# Shaping a minibinder against a Paenibacillus stress protein

A proline stands at the start of a helix, right beside a histidine, on a mostly helical patch of a stress protein from Paenibacillus. That patch is our site.

Here is the target, possibly one domain of the full protein: MYEHLVLLKVKDSFTAEQREETVKKALAFKEEVPGILGISAGVIETENPQHKQGFALALRLTFEDKQACLHYDAHPAHQAFLKEVGPYIEEIIIADYPF

Here is our starting minibinder: QSYRDVLEEMYRLAERRLDEIARELRLSEEDRRELREWFNDIFSFMREKFEEMIRRGVMSEDEVLELTEKSFDSYYAAWAKAMESFAEELLRRR

A model of the two together, with the target as the first chain:
């Protein structure tokens, strides 16, 4: 299996409503992209600012294998998501690892 | 056949679907142009991702070809859905 973790820091102009909508769109990937075994996404509620580092959104995708993760990276559903959310992203951290 | 041929075939099918959507929703010429620009941007990003994977040695051309062939229907369905959603958004702005 292959894990894809994403943390997003977003502009203040990206409203709470837009953030919630982004979470919903990410969760829909489960139905749209083959090879996703599980997905979670949410608004980060970490209390300690030194641990949160200003990041607002988290996504976790579990894939069948690395090839499925590479497929997702190029997939039109993912690319459409990035085109919509991308203008608001200030910083991104990605962790990809097999397990 | 190359993965570029597969992507070109997918582009032509999605472009026909784009024209159908624009006609069905009676999009203005301005909205049609915006939908097409949106579509072309996303297609270019997808193609660049495959080119980068090959250039960096993450996947061979044959592996990309196999992936694009197996994923053709999934990619097309995602294109059609995304184009419909974007076109509906354009109408809401009017």

The binder's second and third helices lie across that proline, the target's Pro76, reaching from Leu70 to Lys83. Every structure and outcome we discuss is computed, and none comes from an experiment. We compare each variant with the parent sequence, meaning the best design so far.

## 1. Trp38Asp+Tyr75Leu+Ala78Phe

We begin with three mutations. The binder's Trp38 rests on the target's Lys83, Tyr75 on its His71, His75 and Pro76, and Ala78 on its Ala77. Introducing Trp38Asp+Tyr75Leu+Ala78Phe sharply decreases predicted affinity. No reliable binding arrangement emerges, and we cannot tell which mutation is responsible.

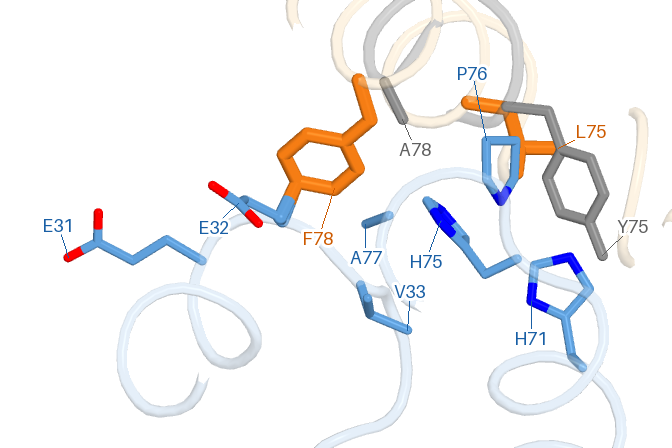
Ala78Phe and Tyr75Leu near His71, His75, Pro76 and Ala77, with old side chains gray, new ones orange and target residues blue. In every panel, a dashed line is a polar contact in that particular model; the description keeps to bonds found in a majority of the models.

## 2. Phe45Met

The binder's Phe45, on the second helix, only grazes the target's Gln79. The predicted affinity class for Phe45Met is improved. Methionine lies against the target's Gln79, Leu82 and Lys83, probably because a flexible chain can settle where a rigid ring cannot. We carry it into the parent sequence.

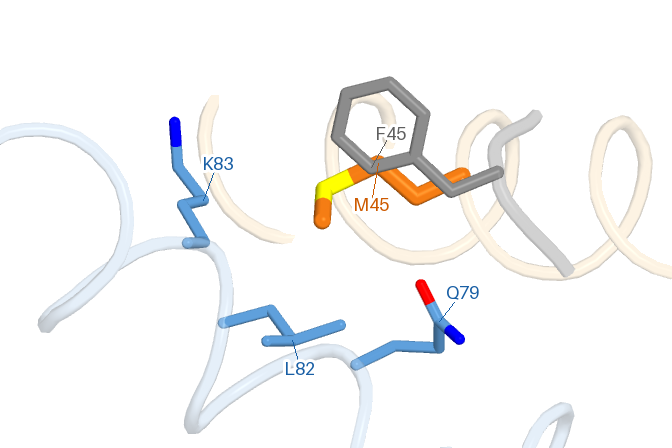
Phe45Met with the target's Gln79, Leu82 and Lys83.

## 3. Lys49Gly+Ala78Val+Lys81Arg

The binder's Lys49 lies over the target's Ala74 and forms a salt bridge with Asp73. Ala78 skims the Pro76 region, and Lys81 pairs with the target's Glu32. The computed binding outlook for Lys49Gly+Ala78Val+Lys81Arg is strongly negative, with no convincing placement. Glycine removes a charge pair and tends to loosen helices, while valine may crowd its neighbors, but neither is tested alone.

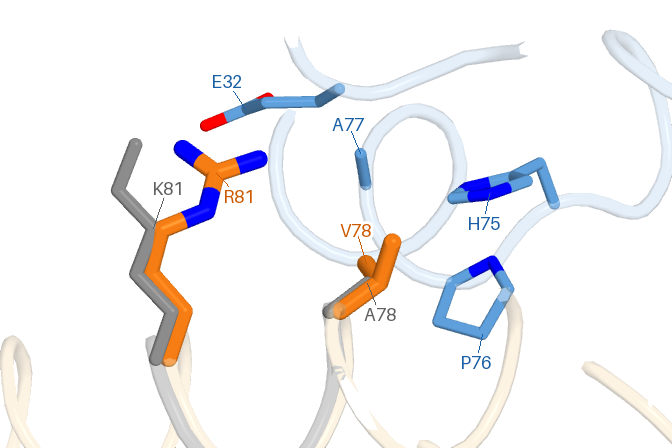
Ala78Val and Lys81Arg laid onto the parent's pose, with the target's Glu32, His75, Pro76 and Ala77.

## 4. Tyr75Leu

Now we take Tyr75Leu alone. This third-helix tyrosine covers the target's His71, His75 and Pro76. The variant is expected to bind far less tightly than the parent sequence, and the complex becomes uncertain. Leucine presumably cannot replace a broad aromatic face among those rings. This mutation could by itself account for our first result.

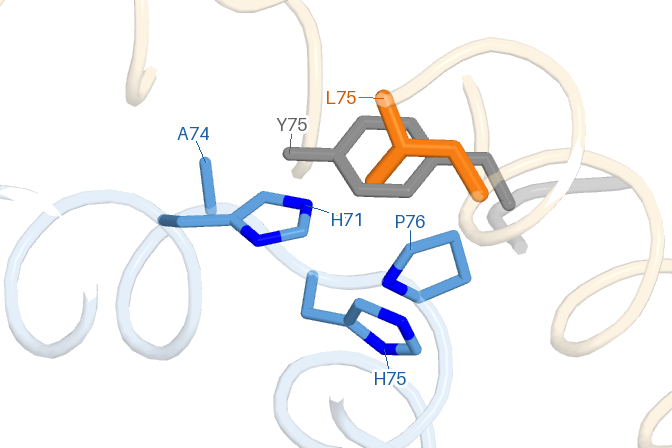
Tyr75Leu with the target's His71, Ala74, His75 and Pro76.

## 5. Asp41Leu

On the second helix, the binder's Asp41 forms a salt bridge with the target's Lys83. Asp41Leu is worth a look, because it impairs predicted binding. Leucine still touches the lysine, but the charge pair goes. The binder's Trp38 also leaves Lys83, and Met45 leaves the target's Leu82, so the cost may come from disturbed packing nearby.

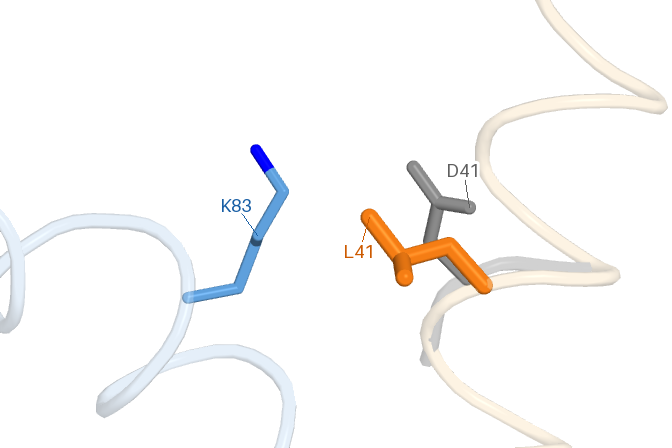
Asp41Leu beside the target's Lys83.

## 6. Met59Arg

Met59 sits in the loop between the binder's contacting helices, against the target's Leu70. Introduced into the binder, Met59Arg gives a predicted affinity that is severely compromised. We get no dependable structure of the complex, though a charged group is plausibly a poor partner for that leucine.

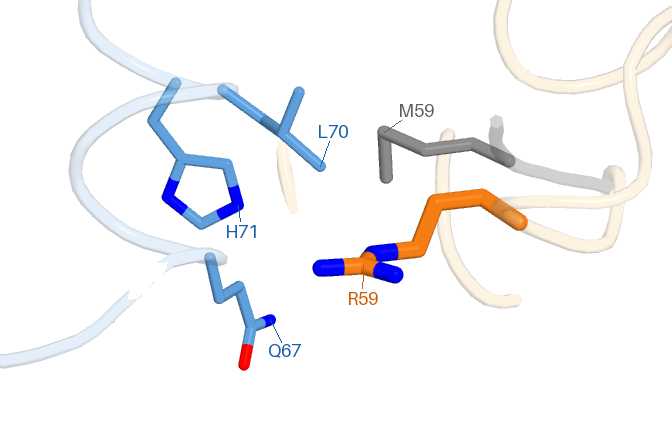
Met59Arg with the target's Gln67, Leu70 and His71.

## 7. Leu67Phe

Early in the third helix, the binder's Leu67 leans on the target's His71. Introducing Leu67Phe leaves modelled affinity essentially unchanged. Phenylalanine keeps that contact, while the binder's Tyr75 gains the target's Ala74 and Ser71 stops packing on His71. Either hydrophobic side chain seems to serve, and we keep leucine.

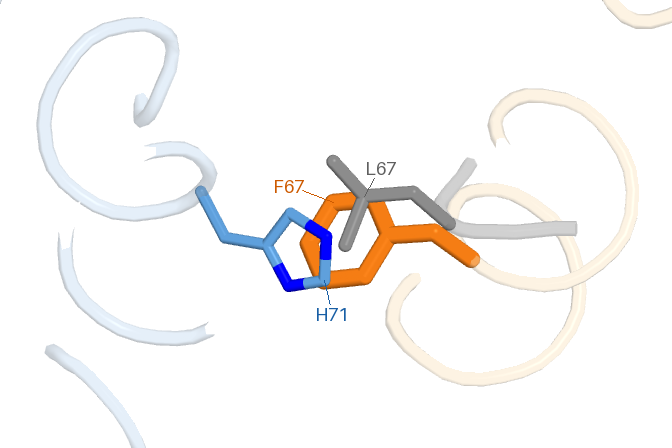
Leu67Phe beside the target's His71.

## 8. Tyr75Lys

We return to the binder's Tyr75, lying over the target's His71, His75 and Pro76. The predicted affinity class for Tyr75Lys is badly compromised, and the binder finds no clear position. Lysine has length but, like leucine, no flat ring, which suggests that shape matters here.

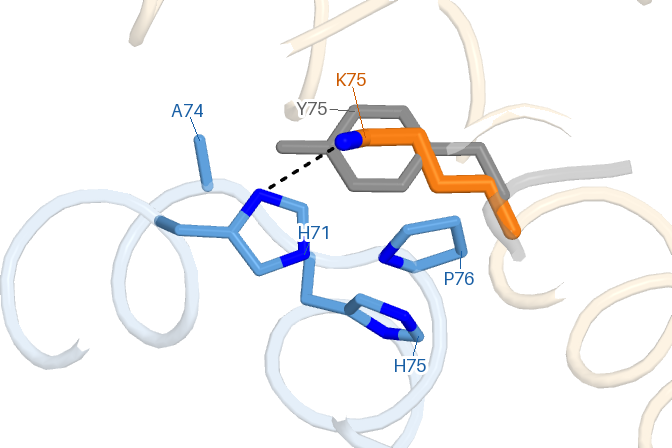
Tyr75Lys with the target's His71, Ala74, His75 and Pro76.

## 9. Leu67Arg

Next, arginine replaces the binder's Leu67, which contacts the target's His71. The computed binding outlook for Leu67Arg is negative. Arginine still reaches His71, but the binder's Ser71 loses its hydrogen bond there and Met45 loses the target's Leu82. New contacts from Trp38 and Met59 apparently do not compensate. This position seems to prefer an uncharged, hydrophobic side chain.

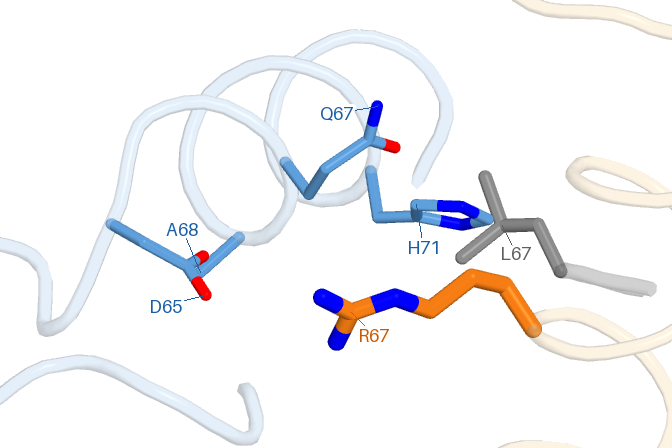
Leu67Arg with the target's Asp65, Gln67, Ala68 and His71.

## 10. Ser74Glu

The binder's Ser74, on the third helix, touches the target's Pro34 and hydrogen-bonds to His75. The Ser74Glu variant is predicted to bind much more tightly than the parent sequence. Glutamate keeps those interactions and also bonds to the target's His71, which the binder's Ser71 releases, while Ala78 settles onto the target's Pro76. A longer side chain ending in a carboxylate can bridge the histidines, which probably explains the gain. This becomes the parent sequence.

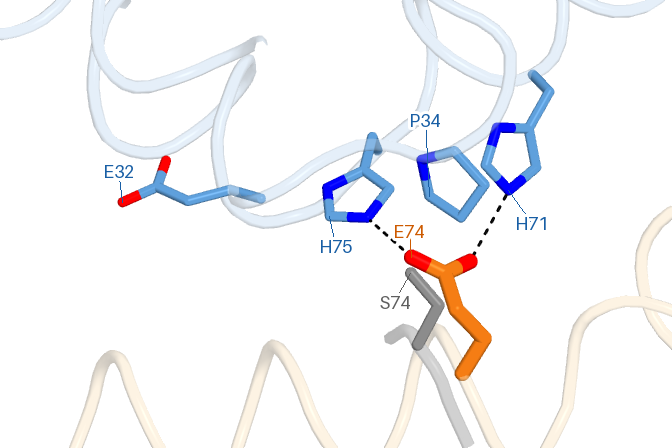
Ser74Glu with the target's Glu32, Pro34, His71 and His75.

## 11. Val58Asp

Back in the loop, the binder's Val58 rests against the target's Leu70. Val58Asp deserves a look, because it weakens modelled binding. Aspartate stays beside the leucine, a poor setting for a charge. Farther away, the binder's Glu74 and Tyr75 lose their hydrogen bonds to the target's His71, so the mismatch may shift the whole binder.

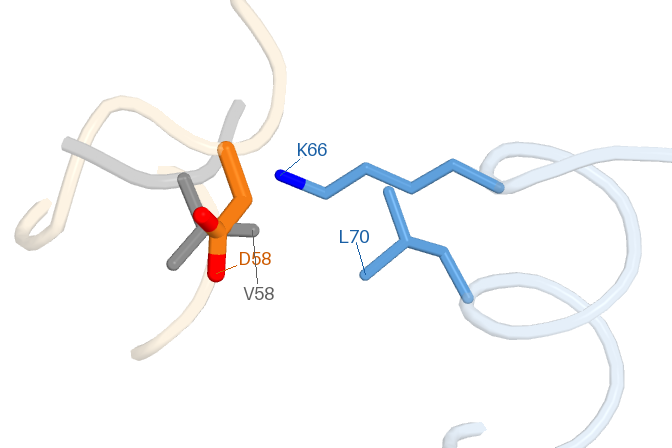
Val58Asp with the target's Lys66 and Leu70.

## 12. Met53Phe+Arg56Ser+Ala82Leu

The binder's Met53, late in the second helix, contacts the target's Leu70 and Asp73, while Arg56 and Ala82 have no lasting partner on the target. Together, Met53Phe+Arg56Ser+Ala82Leu give a predicted affinity that is improved. Phe53 extends its coverage to the target's Ala74, and the binder's new Leu82 reaches Pro76, Ala77 and Ala80. Ser56 stays clear of the target. Added hydrophobic packing is a reasonable explanation, but we cannot divide the credit. All three enter the parent sequence.

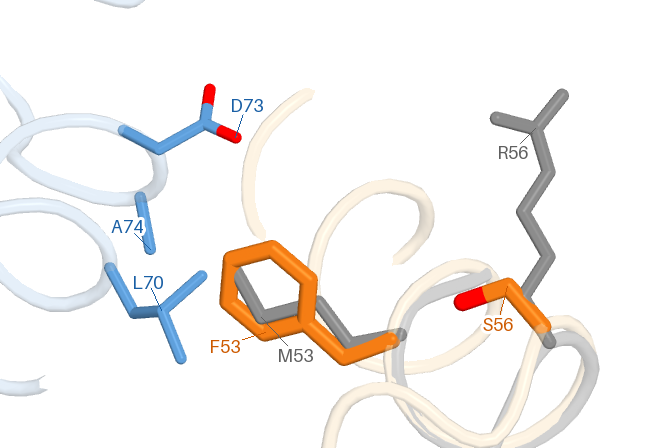
Met53Phe and Arg56Ser with the target's Leu70, Asp73 and Ala74.

## 13. Phe53Pro

The binder's Phe53 now spans the target's Leu70, Asp73 and Ala74. Introducing Phe53Pro decreases predicted affinity. Proline makes no lasting contact, and the binder's Val58 also slips off Leu70, although some contacts form elsewhere. Lost coverage is the likely cost, perhaps compounded by a distorted helix.

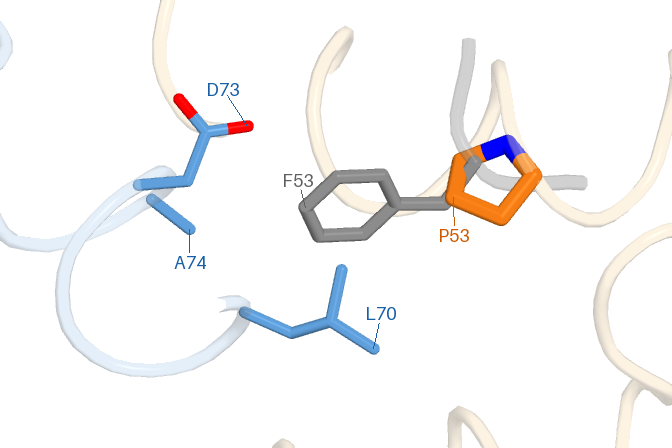
Phe53Pro with the target's Leu70, Asp73 and Ala74.

## 14. Asp41Pro

Proline next replaces the binder's Asp41, the salt-bridge partner of the target's Lys83. The computed affinity class for Asp41Pro is roughly unaltered. Proline touches the lysine without pairing with its charge, and the binder's Leu82 loses the target's Ala77. So the salt bridge looks dispensable here, and its loss is unlikely to explain the leucine result by itself. The contacts do not show why a mid-helix proline is tolerated. We keep aspartate.

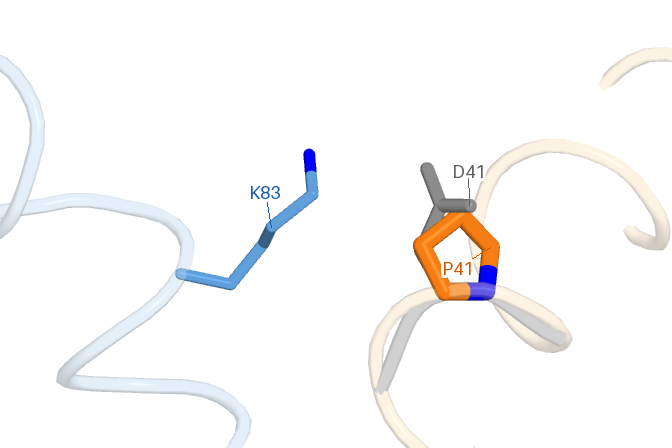
Asp41Pro beside the target's Lys83.

## 15. Glu74His

The binder's Glu74 touches the target's Pro34 and bridges His71 and His75. For Glu74His, the predicted binding outlook is strongly negative. Histidine retains Pro34 and the bond to His75 but misses His71, and the binder's Tyr75 stops packing on His71 too. Serine also bonded only to His75, which supports the idea that the bridge is what counts.

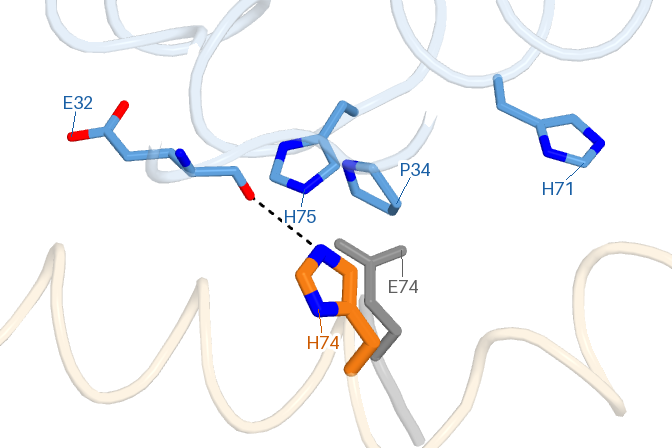
Glu74His with the target's Glu32, Pro34, His71 and His75.

## 16. Met59Leu+Leu67Gln+Tyr75Arg

The binder's Met59 contacts the target's Leu70, and Leu67 contacts His71. Tyr75 covers the target's histidines and Pro76, and hydrogen-bonds to the backbone of His71. The Met59Leu+Leu67Gln+Tyr75Arg variant is expected to bind far less tightly than the parent sequence, with no trustworthy arrangement. Losing the tyrosine fits our earlier results, but the other mutations may contribute.

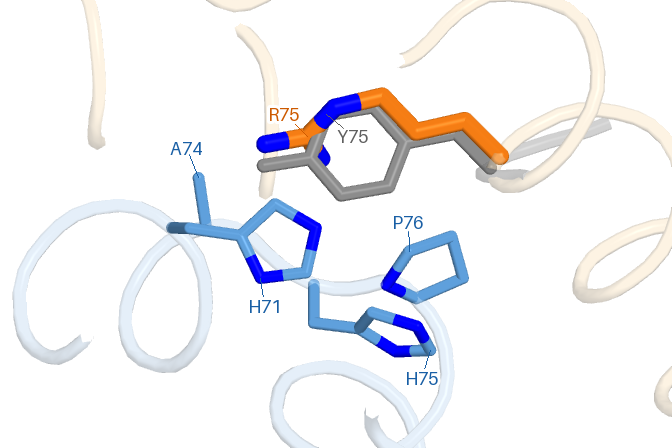
Tyr75Arg laid onto the parent's pose, with the target's His71, Ala74, His75 and Pro76.

## 17. Ile42Phe+Leu67Phe+Tyr75Phe

The binder's Ile42 nestles against the target's Gln79, Ala80 and Lys83, while Leu67 and Tyr75 both meet His71. Ile42Phe+Leu67Phe+Tyr75Phe merits a look, because it greatly impairs predicted binding. Phe42 trades Lys83 for Pro76, and the binder's Met46 and Trp79 lose that proline. Phe67 and Phe75 keep their packing and add the target's Ala74, but without a hydroxyl, Phe75 cannot make the backbone hydrogen bond. Leu67Phe was neutral in an earlier parent, so we suspect crowding at position 42, the missing hydroxyl, or both.

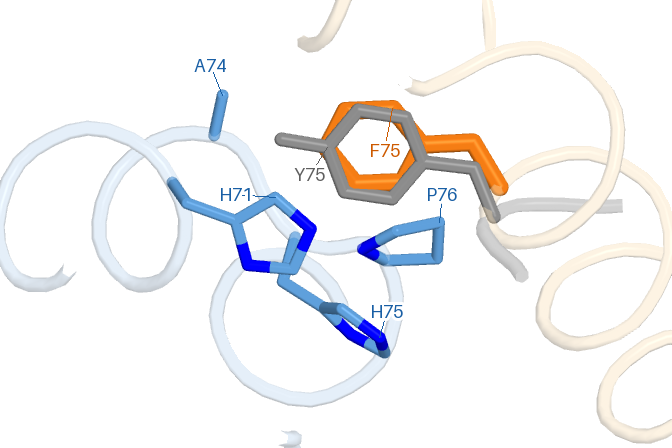
Tyr75Phe with the target's His71, Ala74, His75 and Pro76.

## 18. Phe50Leu

On the second helix, the binder's Phe50 rests on the target's Ala74. Introduced into the binder, Phe50Leu gives a predicted affinity that is about conserved. Leucine makes the same contact, suggesting that this small methyl group needs no aromatic partner. We keep phenylalanine.

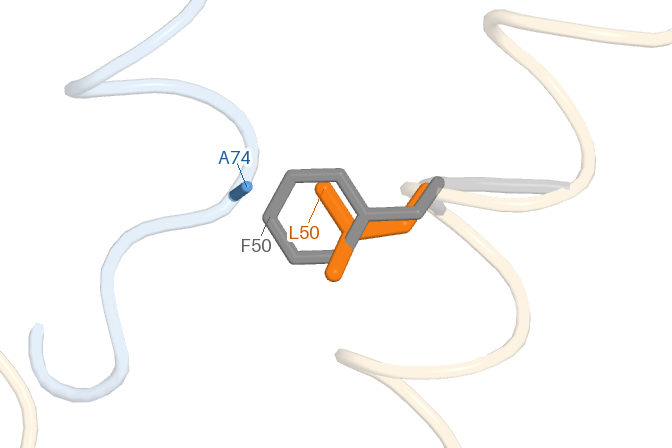
Phe50Leu beside the target's Ala74.

## What this target wants from a binder

Our best design carries Phe45Met+Met53Phe+Arg56Ser+Ser74Glu+Ala82Leu. It is predicted to bind far better than the starting minibinder, through a confidently modelled interface.

Here is its sequence: QSYRDVLEEMYRLAERRLDEIARELRLSEEDRRELREWFNDIFSMMREKFEEFIRSGVMSEDEVLELTEKSFDEYYAAWAKLMESFAEELLRRR

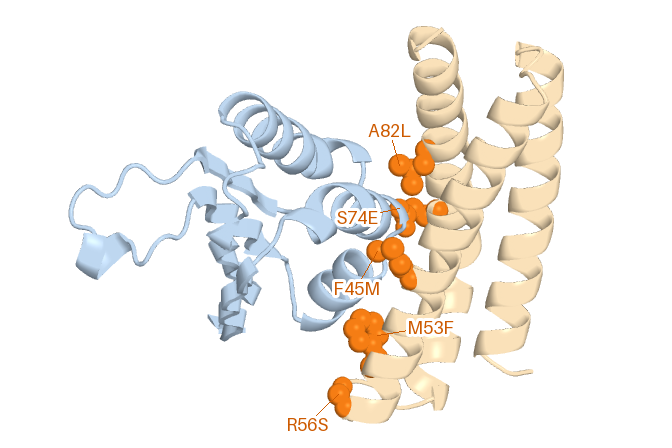
The final complex, with the target pale blue, the binder pale orange and side chains that differ from the start as orange spheres.

The predictions favor a pair of neighbors on the binder's third helix. Glutamate at position 74 bridges the target's His71 and His75, and tyrosine at 75 packs among those histidines and Pro76 while bonding to the His71 backbone.

Around this pair, they favor hydrophobic cover. The binder's Met46, Ala78, Trp79 and Leu82 surround the target's Pro76, and Phe53, Val58 and Met59 enclose Leu70. Flexible Met45 fits against the target's Gln79, Leu82 and Lys83, with Ile42 alongside. The binder's Lys49 pairs with Asp73, though its contribution is never isolated. Leucine and phenylalanine both suit binder positions 50 and 67, and the salt bridge from position 41 appears optional.

The predictions argue against replacing the binder's Tyr75, against histidine at 74, proline at 53 and leucine at 41, and against the charges tried at 58, 59 and 67, where hydrophobic side chains meet the target's Leu70 and His71.